Side-chain replacements in a nanobody against a DUF4911 domain protein

The target was a DUF4911 domain-containing protein from Halobacteroidaceae: MTSTSIIKIKVPKQELAFIDKIIKAYEGLAMVTVIGTEGEIGLLRLEVTSGTKEDILKIIKDLQKKVNLEIVKK

The starting binder was a nanobody (VHH) of 119 residues: EVQLVESGGGVVQPGGSLRLSCAASGSSFEILVMAWYRQAPGKQRELVALITFTDLIYSADSVKGRFTISRVNAKDTVYLQMNSLRPEDTALYYCYMLIKRGGSYEEYWGQGTLVTVSS

The two are predicted to dock like this:
Amino acid sequence: MTSTSIIKIKVPKQELAFIDKIIKAYEGLAMVTVIGTEGEIGLLRLEVTSGTKEDILKIIKDLQKKVNLEIVKK
Amino acid sequence: EVQLVESGGGVVQPGGSLRLSCAASGSSFEILVMAWYRQAPGKQRELVALITFTDLIYSADSVKGRFTISRVNAKDTVYLQMNSLRPEDTALYYCYMLIKRGGSYEEYWGQGTLVTVSS
């Protein structure tokens, strides 16, 4: 059974375009939506499947090494 | 201003090997993602392998263990080593790079190099 779940992340708003593009380069792993901004913080919604969630979390954790990125909802 | 030059495609027998290369030319850029995609006739383009500026590697399940992506930063070059080639690997292979330039993020695609695997 394939199900979907939502990961929400916060990044500095100047990094929104970078994060959006780099995740989209992993064609088919997640559907990425920029939800909006609150002040200097950008919000991204990542829709994943049970089959892609682990890969996406690995990518996000690697990006946290270079970007101030917070996982808000898994 | 940025150009991607691909090479290394060709015709090989099943079980053979090929090495694709792609170099970015130009100045004043930082390469964030390098990847290889492929498209067989009548099929959608698919990601084959990807490497990031942090050296995190991703490969499609269909090529894991057979294809290896690598890069040489000093030459702005990405490689795809393709081993144990199968007829289903036949496709037009495209180089992709996500590049940061002057505060902007730009996507670049190569023109494609054909790989044909047949006996």

Residues are numbered sequentially along each chain, not by an antibody scheme. All structures and outcomes here came from computation, and none was measured in an assay.

The site was largely helical. One stretch of the target carried Glu15, Ala17, Phe18, Lys21, Ile22 and Ala25 and led into a loop bearing Tyr26, Glu27 and Leu29. Another ran from Asp55 to Lys66. In the starting model, the nanobody's CDR1 and CDR3 covered the first stretch, its framework met the loop, and CDR2 reached from the loop to the second stretch. Each variant was built on, and compared with, the best design so far, called the template.

1. In the Y58M variant, predicted recognition of the target was far poorer. Tyr58, in CDR2, had packed against the target's Tyr26 and Leu29. With methionine there, no reliable binding pose emerged, suggesting that a flexible nonpolar chain could not stand in for the phenol ring.

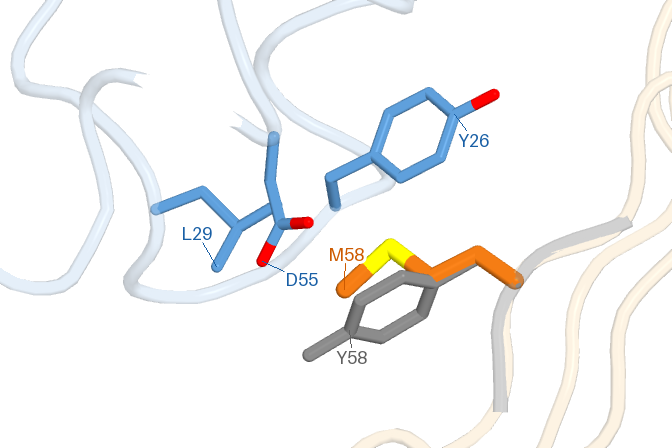
Y58M overlaid on the template's pose near target Tyr26, Leu29 and Asp55, with the old side chain gray, the new one orange and target residues blue. In every panel, a dashed line is a polar contact in that particular model; only those that persist from model to model count as bonds in the text.

2. The Y58F variant was predicted to bind the target far worse. Phenylalanine kept the ring that had rested on target Tyr26 and Leu29, yet the complex could not be modelled with confidence. The missing hydroxyl evidently mattered, although the starting contacts showed no hydrogen bond to explain why.

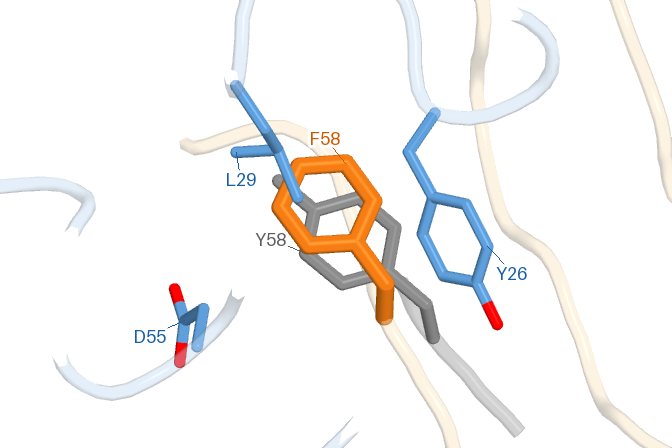
Y58F beside target Tyr26, Leu29 and Asp55.

3. Next to the template, the variant combining L98F and E106Q bound far worse in the prediction. In CDR3, Leu98 had packed on the target's Lys21 and Ile22, while Glu106 had no lasting contact. The variant had no dependable pose. Crowding by the larger ring was plausible, but the two replacements were not separated.

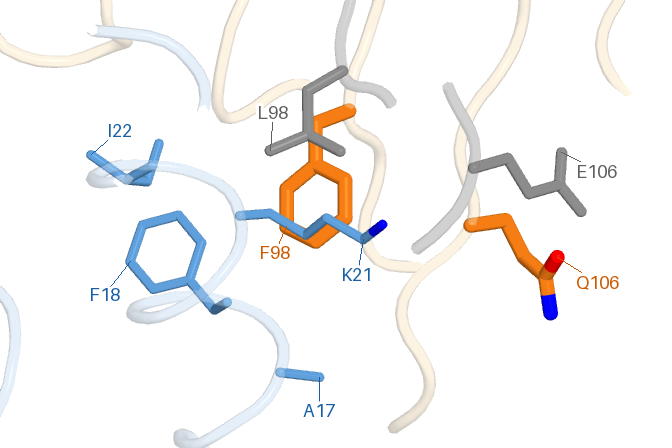
L98F and E106Q, shown with target Ala17, Phe18, Lys21 and Ile22.

4. In the Y58H variant, computed recognition was poorer. His58 still packed on target Tyr26 but lost the contact with Leu29. A smaller polar ring appeared to do part of tyrosine's job, without its reach.

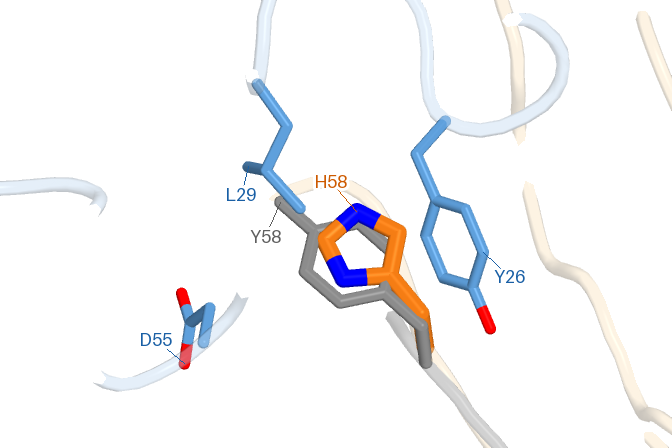
Y58H near target Tyr26, Leu29 and Asp55.

5. The L98A variant was expected to bind much worse. Alanine removed most of the side chain that had lain against target Lys21 and Ile22, and the binder's placement became uncertain. A methyl group was probably too small to fill this space.

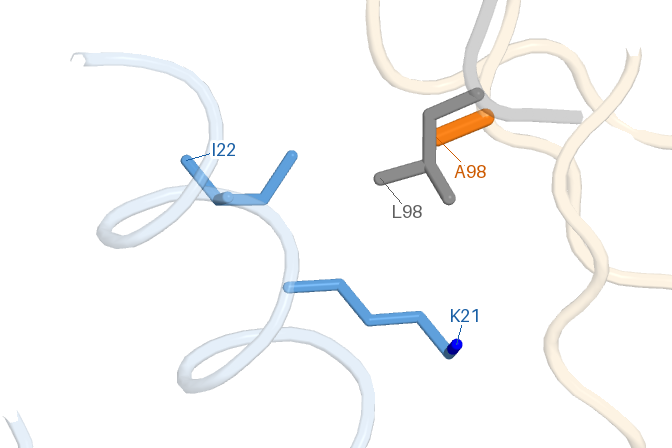
L98A beside target Lys21 and Ile22.

6. Compared with the template, the Y58K variant showed far weaker predicted binding. A flexible, charged chain took the place of the ring on target Tyr26 and Leu29, and no convincing pose was found. Length and a polar tip were apparently not enough here.

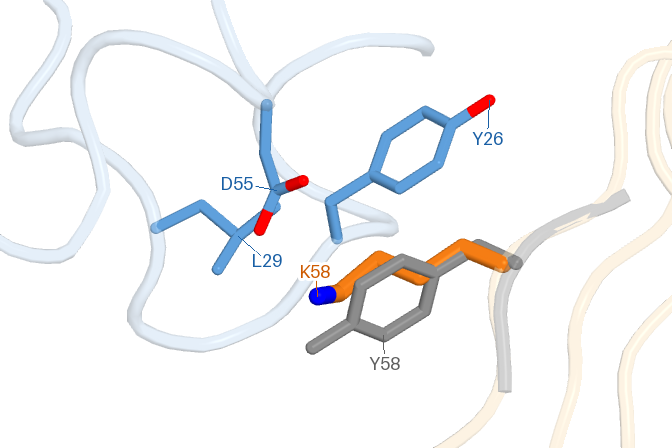
Y58K overlaid on the template's pose, with target Tyr26, Leu29 and Asp55.

7. In the L50F variant, modelled recognition was far poorer. Leu50 of CDR2 had packed on the target's Ala25 and Tyr26, where the helix gave way to the loop. Phenylalanine left the pose unresolved, perhaps because its rigid ring needed more room than leucine.

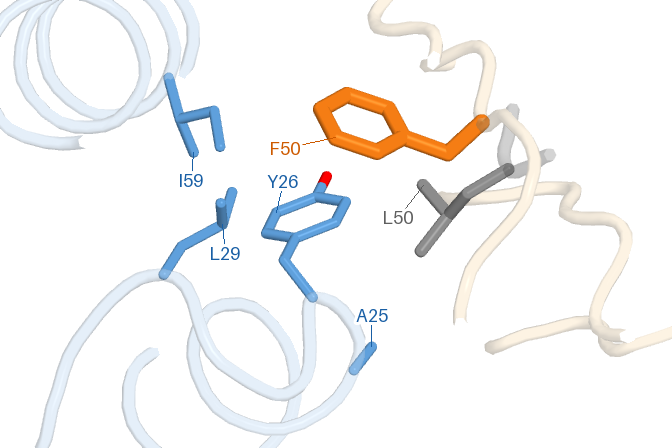
L50F among target Ala25, Tyr26, Leu29 and Ile59.

8. The L98I variant was predicted to bind the target better. Ile98 kept leucine's contacts with target Lys21 and Ile22 and also reached Phe18. Elsewhere, the binder's Leu47, Leu56 and Tyr105 gained packing on target Glu27, Lys58 and Glu15, respectively. Isoleucine is the same size as leucine but branches nearer the backbone, so a change of shape seemed to have seated the whole binder more closely. This variant became the template.

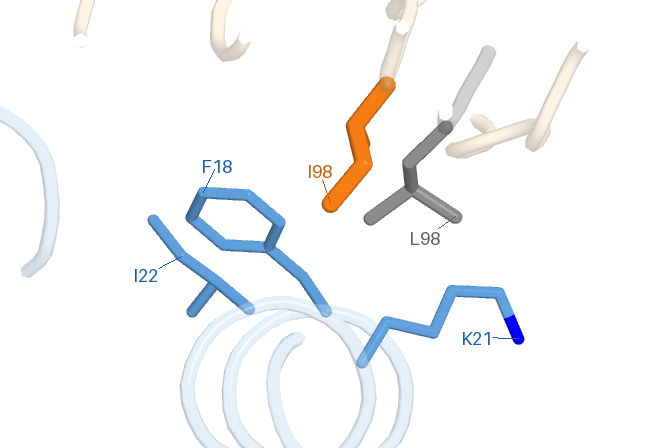
L98I against target Phe18, Lys21 and Ile22.

9. Next to the new template, the E107M variant bound far worse in the model. Glu107 of CDR3 had packed against target Lys21, its salt-bridge partner in the starting design. Methionine still touched that lysine, but the binder's Ile98 lost its hold on it. Since position 107 kept its packing, removal of the complementary charge was the likely cause.

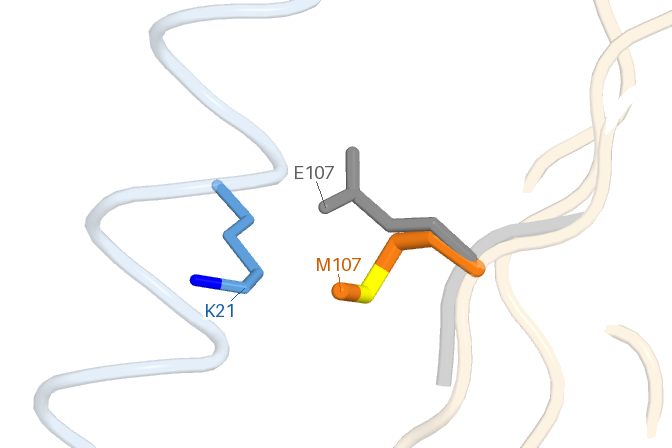
E107M beside target Lys21.

10. When Y58M was made in the Ile98 template, predicted recognition was again far poorer. This time a pose was obtained, in which Met58 packed on target Tyr26 and Asp55 instead of Tyr26 and Leu29. Trading a hydrophobic partner for an acidic one was probably a poor exchange for a nonpolar chain.

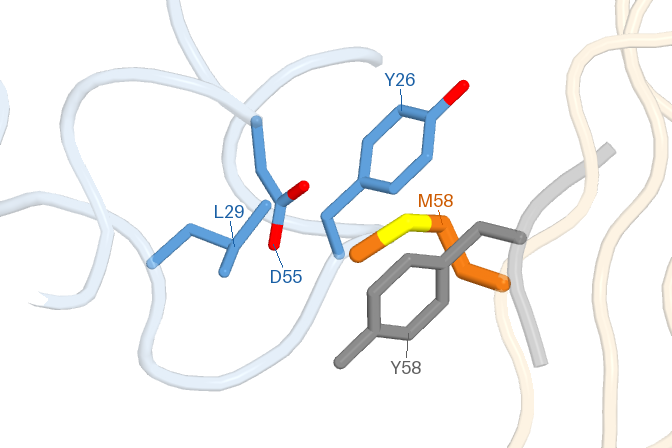
Y58M with target Tyr26, Leu29 and Asp55.

11. The F53P variant was computed to bind far worse. Phe53, in CDR2, had packed against target Lys66, and proline yielded no trustworthy pose. It both removed the aromatic surface and restricted the loop backbone, and either change could have contributed.

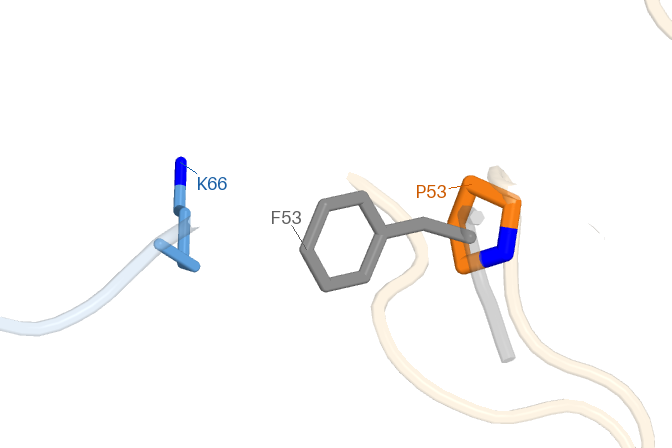
F53P overlaid on the template's pose near target Lys66.

12. Relative to the template, the variant with T52N and T54E had better predicted binding. Both CDR2 threonines had been hydrogen-bonded to target Asp62, and Asn52 preserved its bond. Glu54 gave up the other but still packed on Asp62, and it reached target Lys65 to pack and form a salt bridge. That attraction may have outweighed the repulsion from the nearby aspartate. The binder's Phe53 also gained target Asp62 and Leu63, while packing was lost between binder Leu56 and target Asp62, Ile98 and Phe18, and Tyr105 and Glu15. Neither replacement could be credited alone, and both were carried forward.

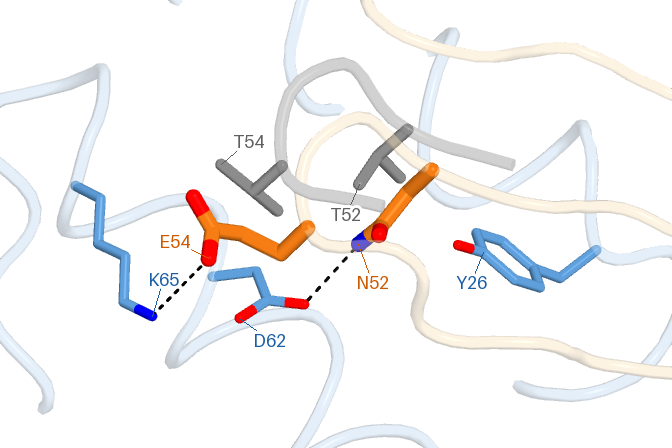
T52N and T54E near target Tyr26, Asp62 and Lys65.

13. In the L32D variant, modelled recognition was better. Leu32 of CDR1 had packed on target Phe18. Aspartate kept that contact and added packing and a salt bridge with target Lys66. The binder's Lys100, in CDR3, now paired with target Glu15 and packed on Phe18 and Lys66, although binder Tyr105 lost a hydrogen bond to Glu15 and Glu107 lost its packing on Lys21. A position that had looked hydrophobic thus seemed to profit from a charge matched to a neighboring lysine. Asp32 joined the template.

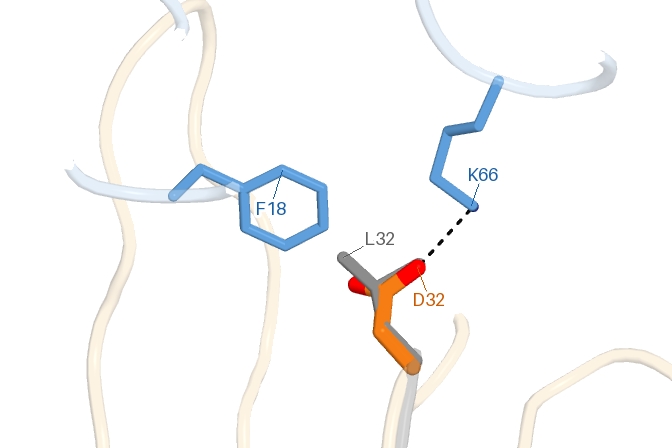
L32D with target Phe18 and Lys66.

14. The G102R variant was predicted to bind about as well as the template. Gly102 of CDR3 had only grazed target Glu15. Arginine might have paired with that acid, but it made no persistent contact with the target. The template kept its glycine.

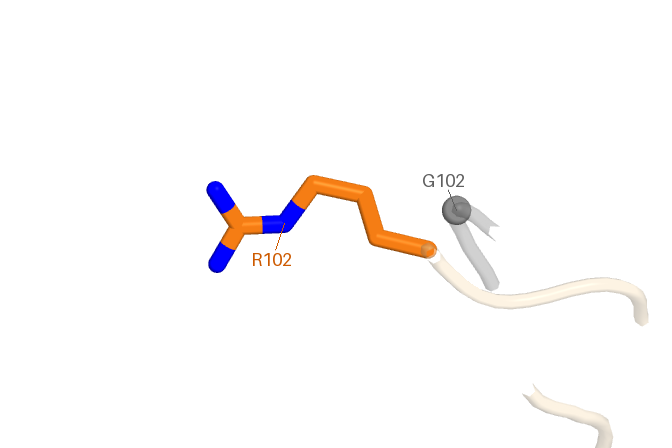
G102R, with no target residue near enough to be drawn.

15. Next to the template, the I98S variant was expected to bind far worse. Ile98 had packed on target Ile22, and with small, polar serine the binder had no well-defined placement. As with alanine, lost hydrophobic bulk was the likely explanation.

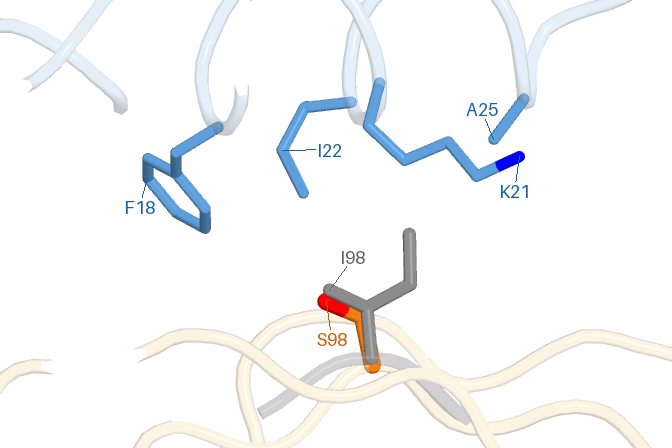
I98S overlaid on the template's pose, with target Phe18, Lys21, Ile22 and Ala25.

16. In the F53V variant, computed recognition was far poorer. Phe53 had spanned target Asp62, Leu63 and Lys66. Valine held no stable contact, and the binder adopted a different pose. Together with the proline result, this suggested that a small nonpolar residue could not replace the broad ring.

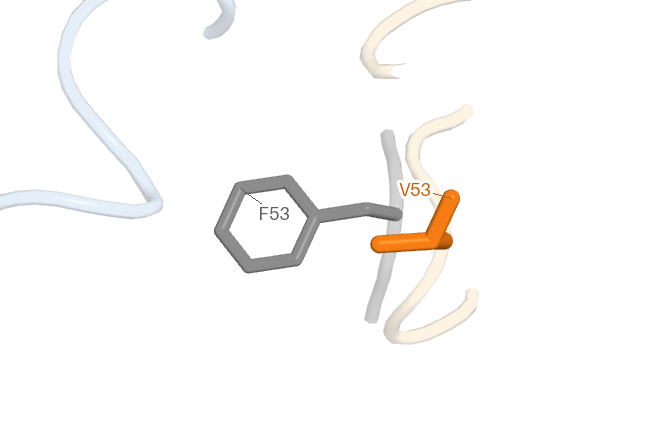
F53V with the old binder overlaid on the new pose and no target residue near enough to be drawn.

The best design was variant 13, which carried L32D, T52N, T54E and L98I and was predicted, with a confidently modelled interface, to bind far better than the starting nanobody.

Its sequence was: EVQLVESGGGVVQPGGSLRLSCAASGSSFEIDVMAWYRQAPGKQRELVALINFEDLIYSADSVKGRFTISRVNAKDTVYLQMNSLRPEDTALYYCYMIIKRGGSYEEYWGQGTLVTVSS

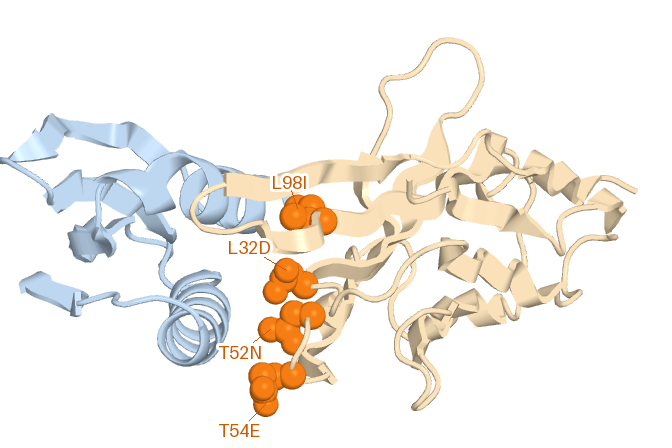
The final complex, with the target pale blue, the binder pale orange and the side chains that differ from the start as orange spheres.

The predictions favored a closely fitted hydrophobic center. On the binder, this meant isoleucine at 98 against target Ile22, leucine at 50 against Ala25 and Tyr26, tyrosine at 58 against Tyr26 and Leu29, and phenylalanine at 53 against Asp62, Leu63 and Lys66. The binder's Val33, Tyr37, Leu47, Leu56 and Tyr105 also held the interface but were never varied.

Around that center, the predictions favored acids facing the target's lysines: binder Asp32 at Lys66, which Glu30 also paired with, and Glu107 at Lys21. Glu54 at target Lys65 was favored in combination with Asn52 at Asp62, and the binder's Lys100 met target Glu15. The changes to avoid were small residues at 53 or 98, phenylalanine at 50, a nonpolar residue at 107, and any tested substitute for Tyr58, even phenylalanine.